# Designing a minibinder against a Bacillales sporulation protein

The starting design is a helical minibinder of 94 residues that lays its third and fourth helices against a sporulation protein from Bacillales. Every structure and binding outcome here is computed, and none has been measured.

Target sequence: MDKTLGYLREILSNYNDGHNEGRQIYHKLSEGNFTSEGDFVRHLNQKEINFLNKILPNEINYAKEEQDEKRAHELNEVFELLY

Starting design: SRVREIVERVLAALGKKTPKVKFAAALAPKLVEEVEKFLAEGGSAENAFELMDRLFELREEYKKELKGKGVSPEEKRAANRFITDVVEAVMAEQ

Modelled complex:
Amino acid sequence: MDKTLGYLREILSNYNDGHNEGRQIYHKLSEGNFTSEGDFVRHLNQKEINFLNKILPNEINYAKEEQDEKRAHELNEVFELLY
Amino acid sequence: SRVREIVERVLAALGKKTPKVKFAAALAPKLVEEVEKFLAEGGSAENAFELMDRLFELREEYKKELKGKGVSPEEKRAANRFITDVVEAVMAEQ
Repeated sequence: MDKTLGYLREILSNYNDGHNEGRQIYHKLSEGNFTSEGDFVRHLNQKEINFLNKILPNEINYAKEEQDEKRAHELNEVFELLY
Repeated sequence: SRVREIVERVLAALGKKTPKVKFAAALAPKLVEEVEKFLAEGGSAENAFELMDRLFELREEYKKELKGKGVSPEEKRAANRFITDVVEAVMAEQ
């Protein structure tokens, strides 16, 4: 299991029921058979990128506050690819 | 069972990092059942994301049964980490 995509699935699972963009991204991640975060990011549209740019800073901070440096690192790698 | 031992170990490790493990602990027996079913059906690391997605669905079903009572944002976040860590630990032993 790819840890970066697994952690991304984990945070997006919170946005499935209340957010169109969150649901769209989660669905794309589940269907796409992506092997890396770079491959996944290349398939995002601008609205999806904007949504991830909005939520990832908070999720990275939560991971750091809970001293989960692995999650913080992996989520930050996704965030950096969105630039 | 071996799955139960893994789930209990992961829950104990989570509890060392946060006291907000009430919801995760309530999920633990349900996670054992679903993981055992997944493995009995021939599930493996190749479809571990399918198991992960099923456990997130189970989390939401149980949250709805509780009508959200006792499921603060911190409790839900801990349960999410619990699910991910269980899947990783189970797959590492396959």

On binder helix 3, Phe49, Met52 and Phe56 cover the target's first helix, while Asp53 pairs with target Arg9. Helix 4 runs from Arg77, near target Glu59 and Tyr62, to Glu88, beside target Met1. Each variant adds mutations to the incumbent, the best design so far, and is compared with it.

## 1. p.Thr84Gly

The binder bearing p.Thr84Gly is predicted to hold the target less well than the incumbent. On binder helix 4, Thr84 rests against target Tyr7 and hydrogen-bonds to Glu10. Glycine offers neither interaction and tends to destabilize helices, which may explain why the variant cannot be placed reliably.

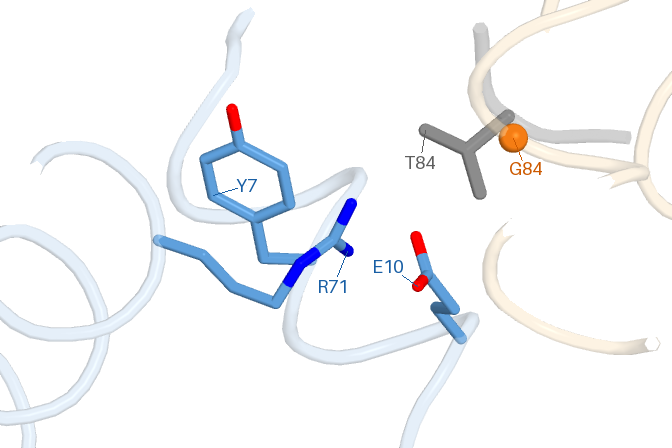
The site of p.Thr84Gly with target Tyr7, Glu10 and Arg71, showing the old side chain in gray, the new in orange and target residues in blue. Here and below, any dashes link polar atoms that lie close in one sampled model; only those that persist from model to model count as bonds in the text.

## 2. p.Glu88Phe

On this prediction, p.Glu88Phe would make binding stronger. Near the end of binder helix 4, glutamate touches only target Met1, whereas phenylalanine also reaches Lys3, Gly6 and Tyr7. The ring probably buries a largely nonpolar patch that suits a carboxylate poorly. This variant becomes the incumbent.

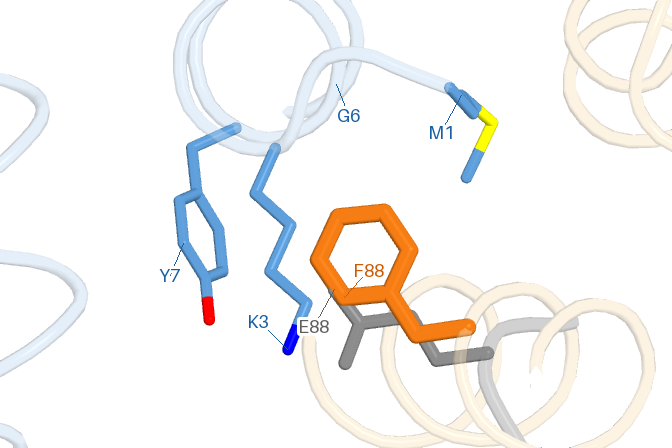
Binder mutation p.Glu88Phe beside target Met1, Lys3, Gly6 and Tyr7.

## 3. p.Phe56Ala + p.Asn80Leu

The p.Phe56Ala + p.Asn80Leu variant's predicted affinity decreases. Binder Phe56 lies across target Glu10 and Ser13, but alanine only grazes Ser13 and Tyr26. Binder Leu80 keeps asparagine's contact with target Glu10, though its side chain cannot hydrogen-bond. Lost bulk or lost polarity could be responsible.

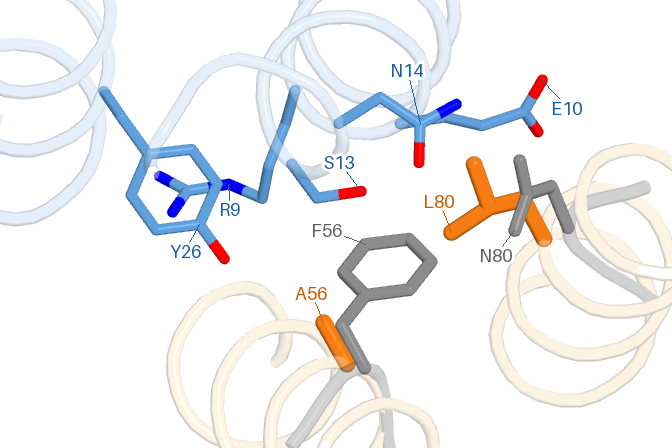
Mutations p.Phe56Ala + p.Asn80Leu with target Arg9, Glu10, Ser13, Asn14 and Tyr26.

## 4. p.Phe56Leu

With p.Phe56Leu, the modelled affinity falls. On binder helix 3, leucine meets target Ser13 and Tyr26 but gives up Glu10. Since leucine is also hydrophobic, the ring's broad, flat shape seems to matter here.

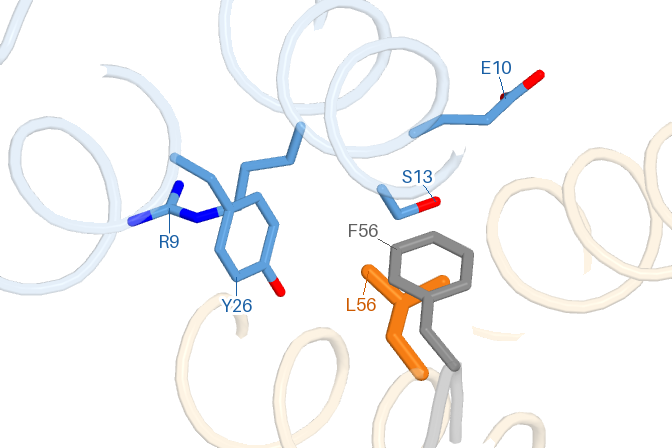
Mutation p.Phe56Leu among target Arg9, Glu10, Ser13 and Tyr26.

## 5. p.Asp53Thr + p.Phe88Tyr

Swap in p.Asp53Thr + p.Phe88Tyr and the expected result is a much weaker binder. Binder Asp53 forms a salt bridge with target Arg9 and hydrogen bonds with Tyr26 and Ser30, all lost with threonine. Binder Tyr88 gains a hydrogen bond to the target's Lys3 backbone but leaves Gly6. The missing carboxylate is a plausible cause, although neither mutation is isolated.

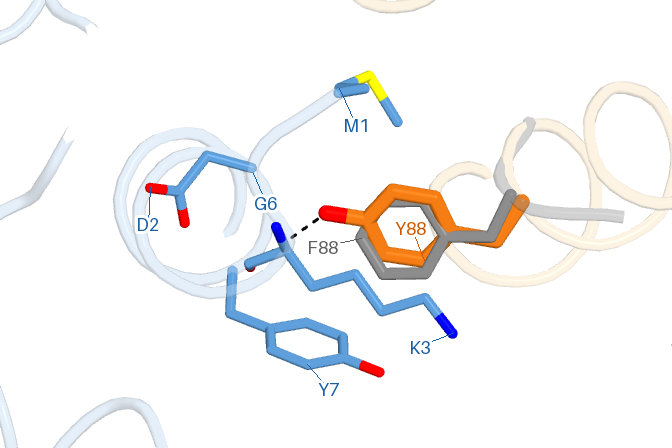
Mutation p.Phe88Tyr near target Met1, Lys3, Gly6 and Tyr7.

## 6. p.Lys17Ser + p.Arg77Leu

What p.Lys17Ser + p.Arg77Leu does to predicted binding is weaken it. Position 17, on binder helix 1, only skims the target with either residue. Binder Arg77 leans on target Tyr62 and here pairs with Glu66, while leucine finds no lasting partner. This points tentatively to the lost arginine.

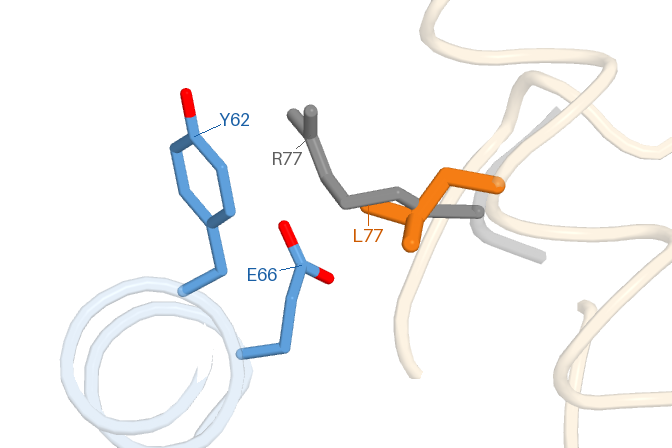
Mutation p.Arg77Leu opposite target Tyr62 and Glu66.

## 7. p.Phe49Asp + p.Glu57Lys

The binder bearing p.Phe49Asp + p.Glu57Lys is predicted to grip the target better than the incumbent. On binder helix 3, Asp49 gives up the ring's contacts with target Leu5 and Gly6, keeps Met1, and forms a salt bridge with Arg9. Binder residue 57 makes no lasting target contact before or after. Elsewhere, binder Lys63 pairs with target Asp17, and binder Lys76 hydrogen-bonds to target Asn16.

A second carboxylate beside Arg9 is an appealing explanation, but the credit cannot be divided. Both mutations enter the incumbent.

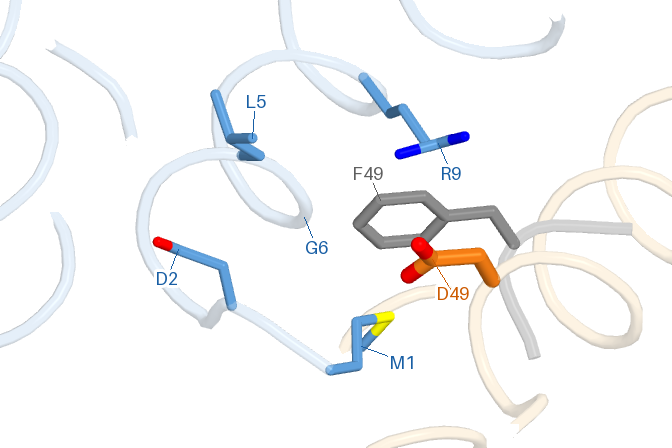
Mutation p.Phe49Asp with target Met1, Leu5, Gly6 and Arg9.

## 8. p.Glu60Asn

On this prediction, p.Glu60Asn would make binding much weaker. Glu60, on binder helix 3, sits near the like charge of target Asp17, and asparagine makes no persistent contact. Removing a repulsion ought to help, so these contacts do not explain the result. The incumbent keeps its glutamate.

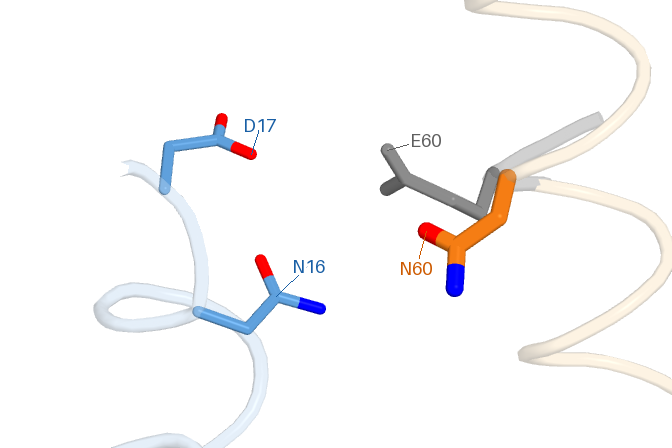
Mutation p.Glu60Asn near target Asn16 and Asp17.

## 9. p.Asn80His

The p.Asn80His variant's computed affinity drops sharply. In the incumbent, Asn80 on helix 4 hydrogen-bonds to target Asn14 and the backbone of Ser13. With histidine, the binder's position becomes uncertain. The compact amide may fit a spacing that a bulkier ring cannot match.

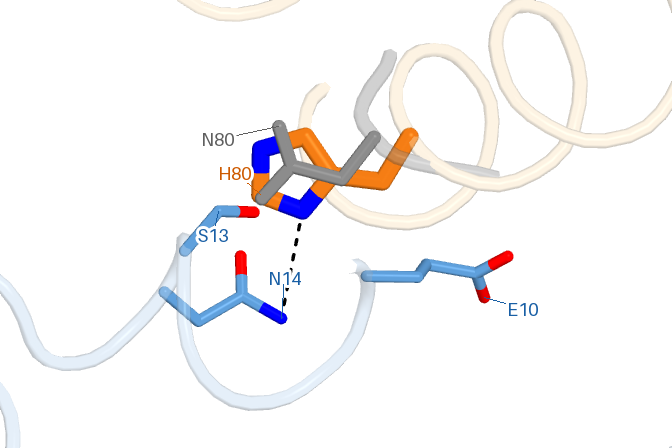
Mutation p.Asn80His beside target Glu10, Ser13 and Asn14.

## 10. p.Asp53Trp + p.Lys76Tyr

With p.Asp53Trp + p.Lys76Tyr, predicted affinity falls. Binder Trp53 lies against target Tyr26 and Ser30 but loses the salt bridge to Arg9. Binder Tyr76 only brushes the target, where lysine hydrogen-bonds to Asn16 and pairs with Asp17. Aromatic bulk appears a poor exchange for these charge pairs, though either mutation could dominate.

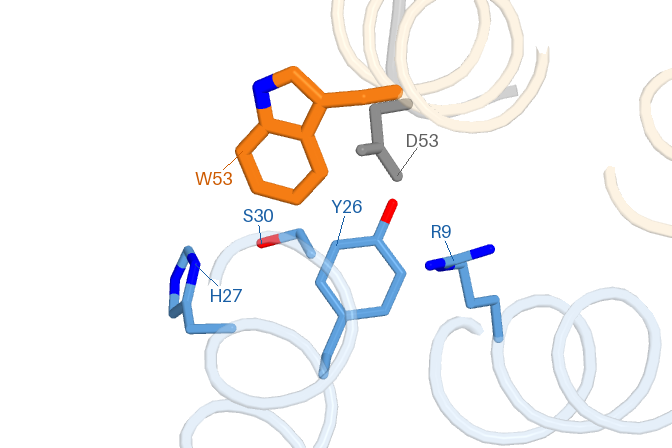
Mutation p.Asp53Trp with target Arg9, Tyr26, His27 and Ser30.

## 11. p.Lys17Arg + p.Arg77Phe

Swap in p.Lys17Arg + p.Arg77Phe and the binder is expected to end up far weaker. Binder Arg17 gains a salt bridge to target Asp68 but approaches the positive Arg71. Binder Phe77 keeps target Tyr62, yet loses arginine's contact with Asn14 and its salt bridge, now with Glu59. Binder Lys76 also loses its polar bonds to the target, so several causes are possible.

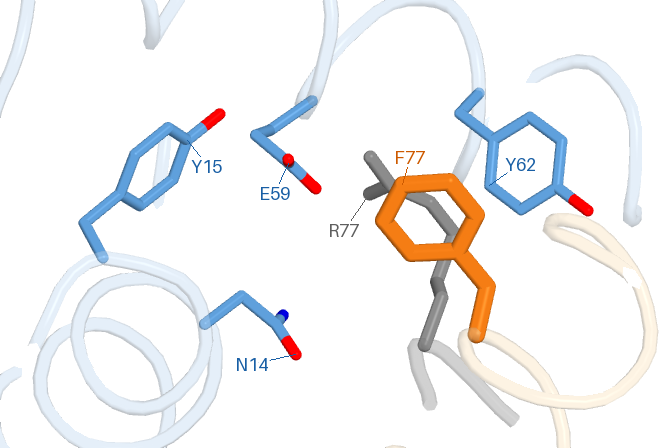
Mutation p.Arg77Phe among target Asn14, Tyr15, Glu59 and Tyr62.

## 12. p.Met52Leu + p.Phe56Leu

What p.Met52Leu + p.Phe56Leu does to modelled binding is weaken it greatly. Binder Leu52 keeps methionine's contacts with target Met1, Gly6 and Arg9. Binder Leu56 retains target Glu10 and Tyr26 but loses Arg9 and Ser13. Because p.Phe56Leu alone was unfavorable in an earlier incumbent, it is the likelier cause.

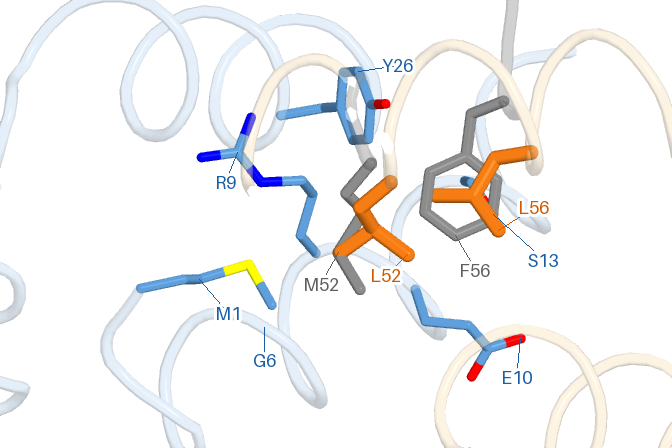
Mutations p.Met52Leu + p.Phe56Leu against target Met1, Gly6, Arg9, Glu10, Ser13 and Tyr26.

## 13. p.Lys17Phe

The binder bearing p.Lys17Phe is predicted to stick far less well than the incumbent. Lysine and phenylalanine both make only glancing contact near target Glu66, so direct contacts do not account for the drop. A positive charge might help at a distance from this acidic patch.

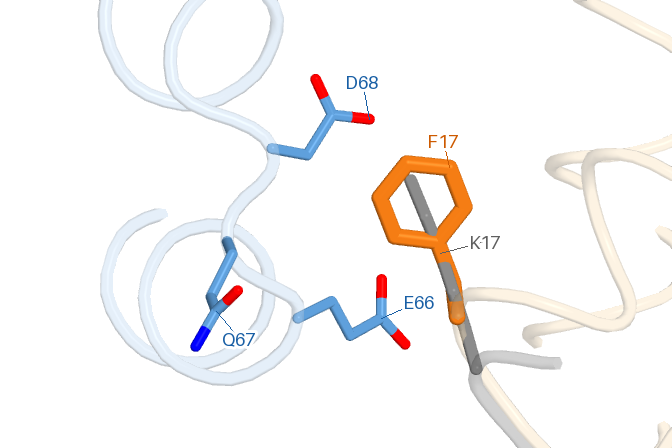
Mutation p.Lys17Phe near target Glu66, Gln67 and Asp68.

## 14. p.Arg77Leu

On this prediction, p.Arg77Leu would make binding much weaker. Binder Arg77 lies along target Asn14 and Tyr62 and pairs with Glu59, and without it no dependable arrangement emerges. Tested alone, the mutation suggests that a short hydrophobic side chain cannot replace the long, charged one.

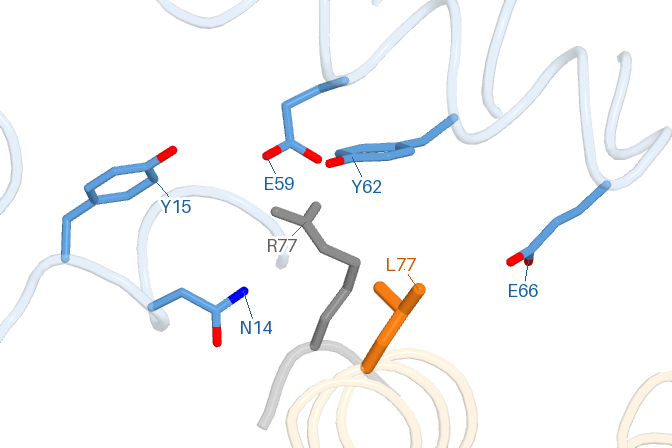
Mutation p.Arg77Leu with target Asn14, Tyr15, Glu59, Tyr62 and Glu66.

## 15. p.Glu60Asp + p.Phe88Leu

The p.Glu60Asp + p.Phe88Leu variant's predicted affinity decreases steeply. Binder Asp60 keeps the charge but is shorter and has no stable target partner. Binder Leu88 holds target Met1 and Tyr7 but misses Lys3. The salt bridge from binder Lys63 to target Asp17 also disappears. Reduced reach at either mutated site could contribute.

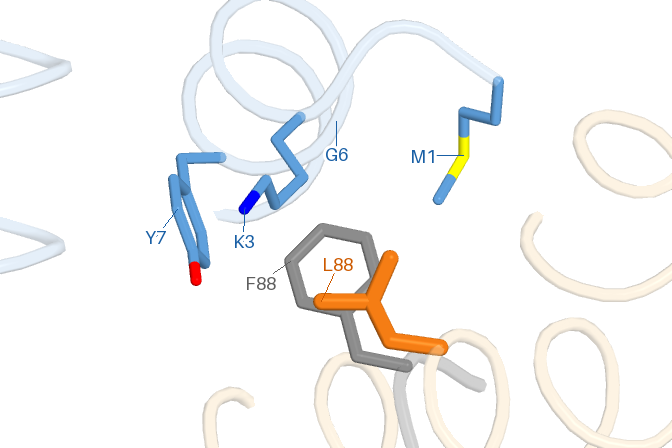
Mutation p.Phe88Leu beside target Met1, Lys3, Gly6 and Tyr7.

## 16. p.Arg77Gln

With p.Arg77Gln, computed affinity falls a long way, and the binder cannot be positioned with confidence. Glutamine is polar but cannot reproduce the salt bridge to target Glu59. Polarity alone therefore seems insufficient at binder position 77.

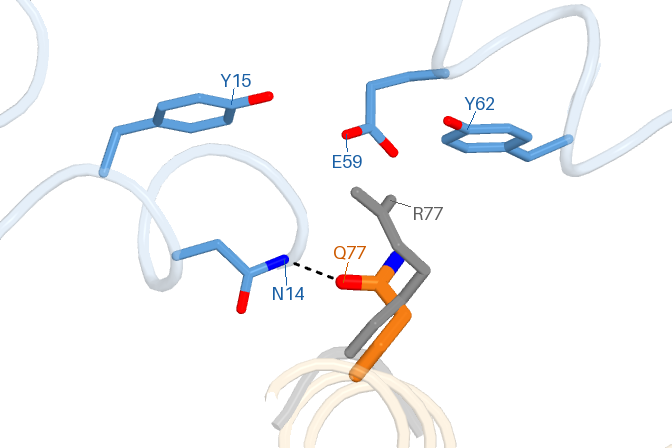
Mutation p.Arg77Gln opposite target Asn14, Tyr15, Glu59 and Tyr62.

## 17. p.Arg77Tyr + p.Phe88Trp

Swap in p.Arg77Tyr + p.Phe88Trp and the prediction is a much weaker binder. The modelled complex is too uncertain to assign new contacts. Tyrosine removes the charge facing target Glu59, and tryptophan adds bulk at the patch around target Tyr7. Losing binder Arg77 could suffice, so we learn little about tryptophan.

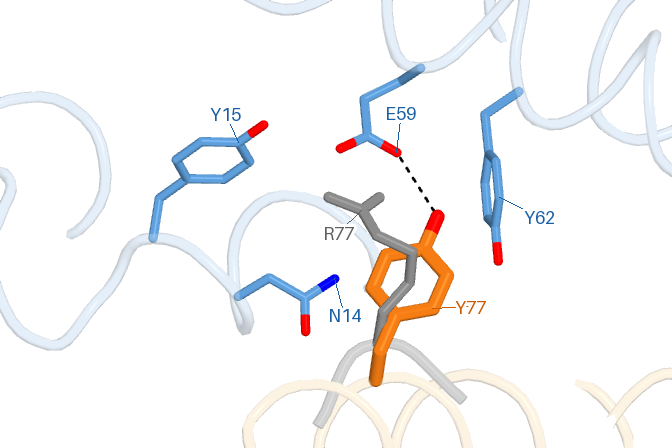
Mutation p.Arg77Tyr with target Asn14, Tyr15, Glu59 and Tyr62.

## 18. p.Phe88Leu

What p.Phe88Leu does to predicted binding is weaken it. Leucine again touches target Met1 and Tyr7 without reaching Lys3, so phenylalanine probably covers this patch better. The loss is milder than in variant 15, suggesting that p.Glu60Asp carried its own cost there.

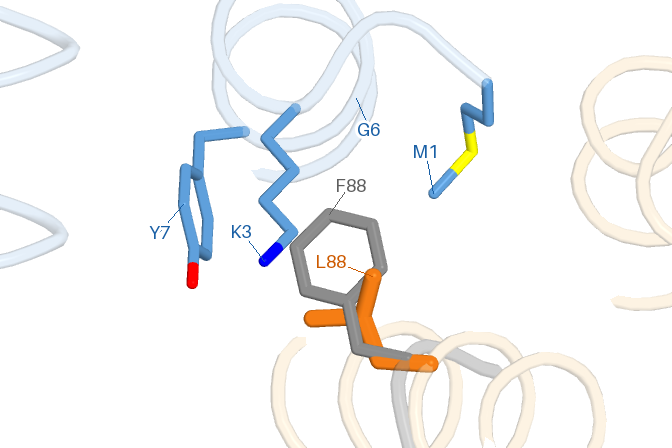
Mutation p.Phe88Leu facing target Met1, Lys3, Gly6 and Tyr7.

## 19. p.Met52Leu + p.Lys63Glu

The binder bearing p.Met52Leu + p.Lys63Glu is predicted to hold the target better than the incumbent. Binder Leu52 keeps target Met1 and Arg9 but leaves Gly6. On the same helix, Glu63 replaces a salt bridge to target Asp17 with an apparent repulsion. However, binder Glu60 now leaves Asp17 and pairs with target Arg23. That rearrangement may explain the gain, though neither mutation can be credited alone. Both are carried forward.

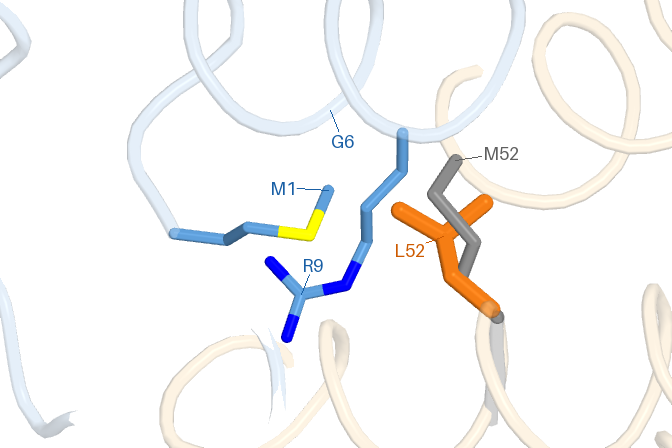
Mutation p.Met52Leu against target Met1, Gly6 and Arg9.

## The resulting design

Variant 19 is the best overall, carrying p.Phe49Asp + p.Met52Leu + p.Glu57Lys + p.Lys63Glu + p.Phe88Phe's neighbors unchanged around p.Glu88Phe. Its predicted binding is far better than the starting design's, and its interface is modelled with confidence.

Final design: SRVREIVERVLAALGKKTPKVKFAAALAPKLVEEVEKFLAEGGSAENADELLDRLFKLREEYEKELKGKGVSPEEKRAANRFITDVVFAVMAEQ

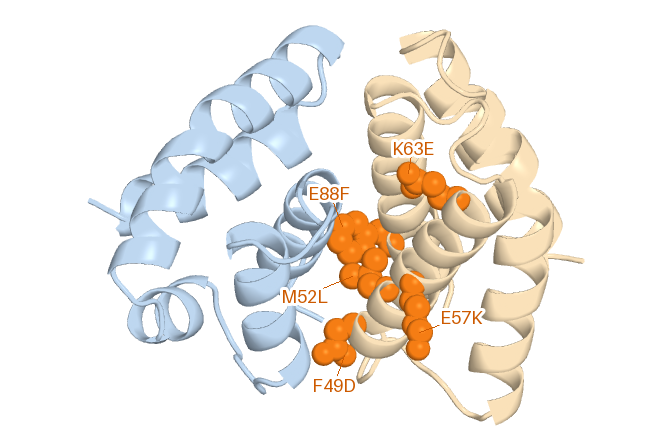
The final complex, with the target in pale blue, the binder in pale orange and side chains that differ from the start as orange spheres.

## What this target wants from a binder

On binder helix 3, the predictions favor Phe56 spread across target Arg9, Glu10, Ser13 and Tyr26. They also favor carboxylates at binder positions 49 and 53, both facing target Arg9, although neither position was changed alone. Binder position 60 prefers glutamate, which can reach target Arg23.

On helix 4, they favor Arg77 for target Glu59 and Tyr62, Asn80 for target Ser13 and Asn14, Thr84 for target Tyr7 and Glu10, and Phe88 for the patch formed by target Met1, Lys3 and Tyr7. Binder Lys76, Arg81 and Asp85 complement target Asp17, Glu66 and Arg71, respectively, though their individual worth is untested.

The predictions argue against neutral residues at binder position 77, smaller side chains at 56, 60, 84 or 88, histidine at 80 and phenylalanine at 17. Overall, they favor two well-placed phenylalanines amid polar side chains with the charge and length to meet their partners.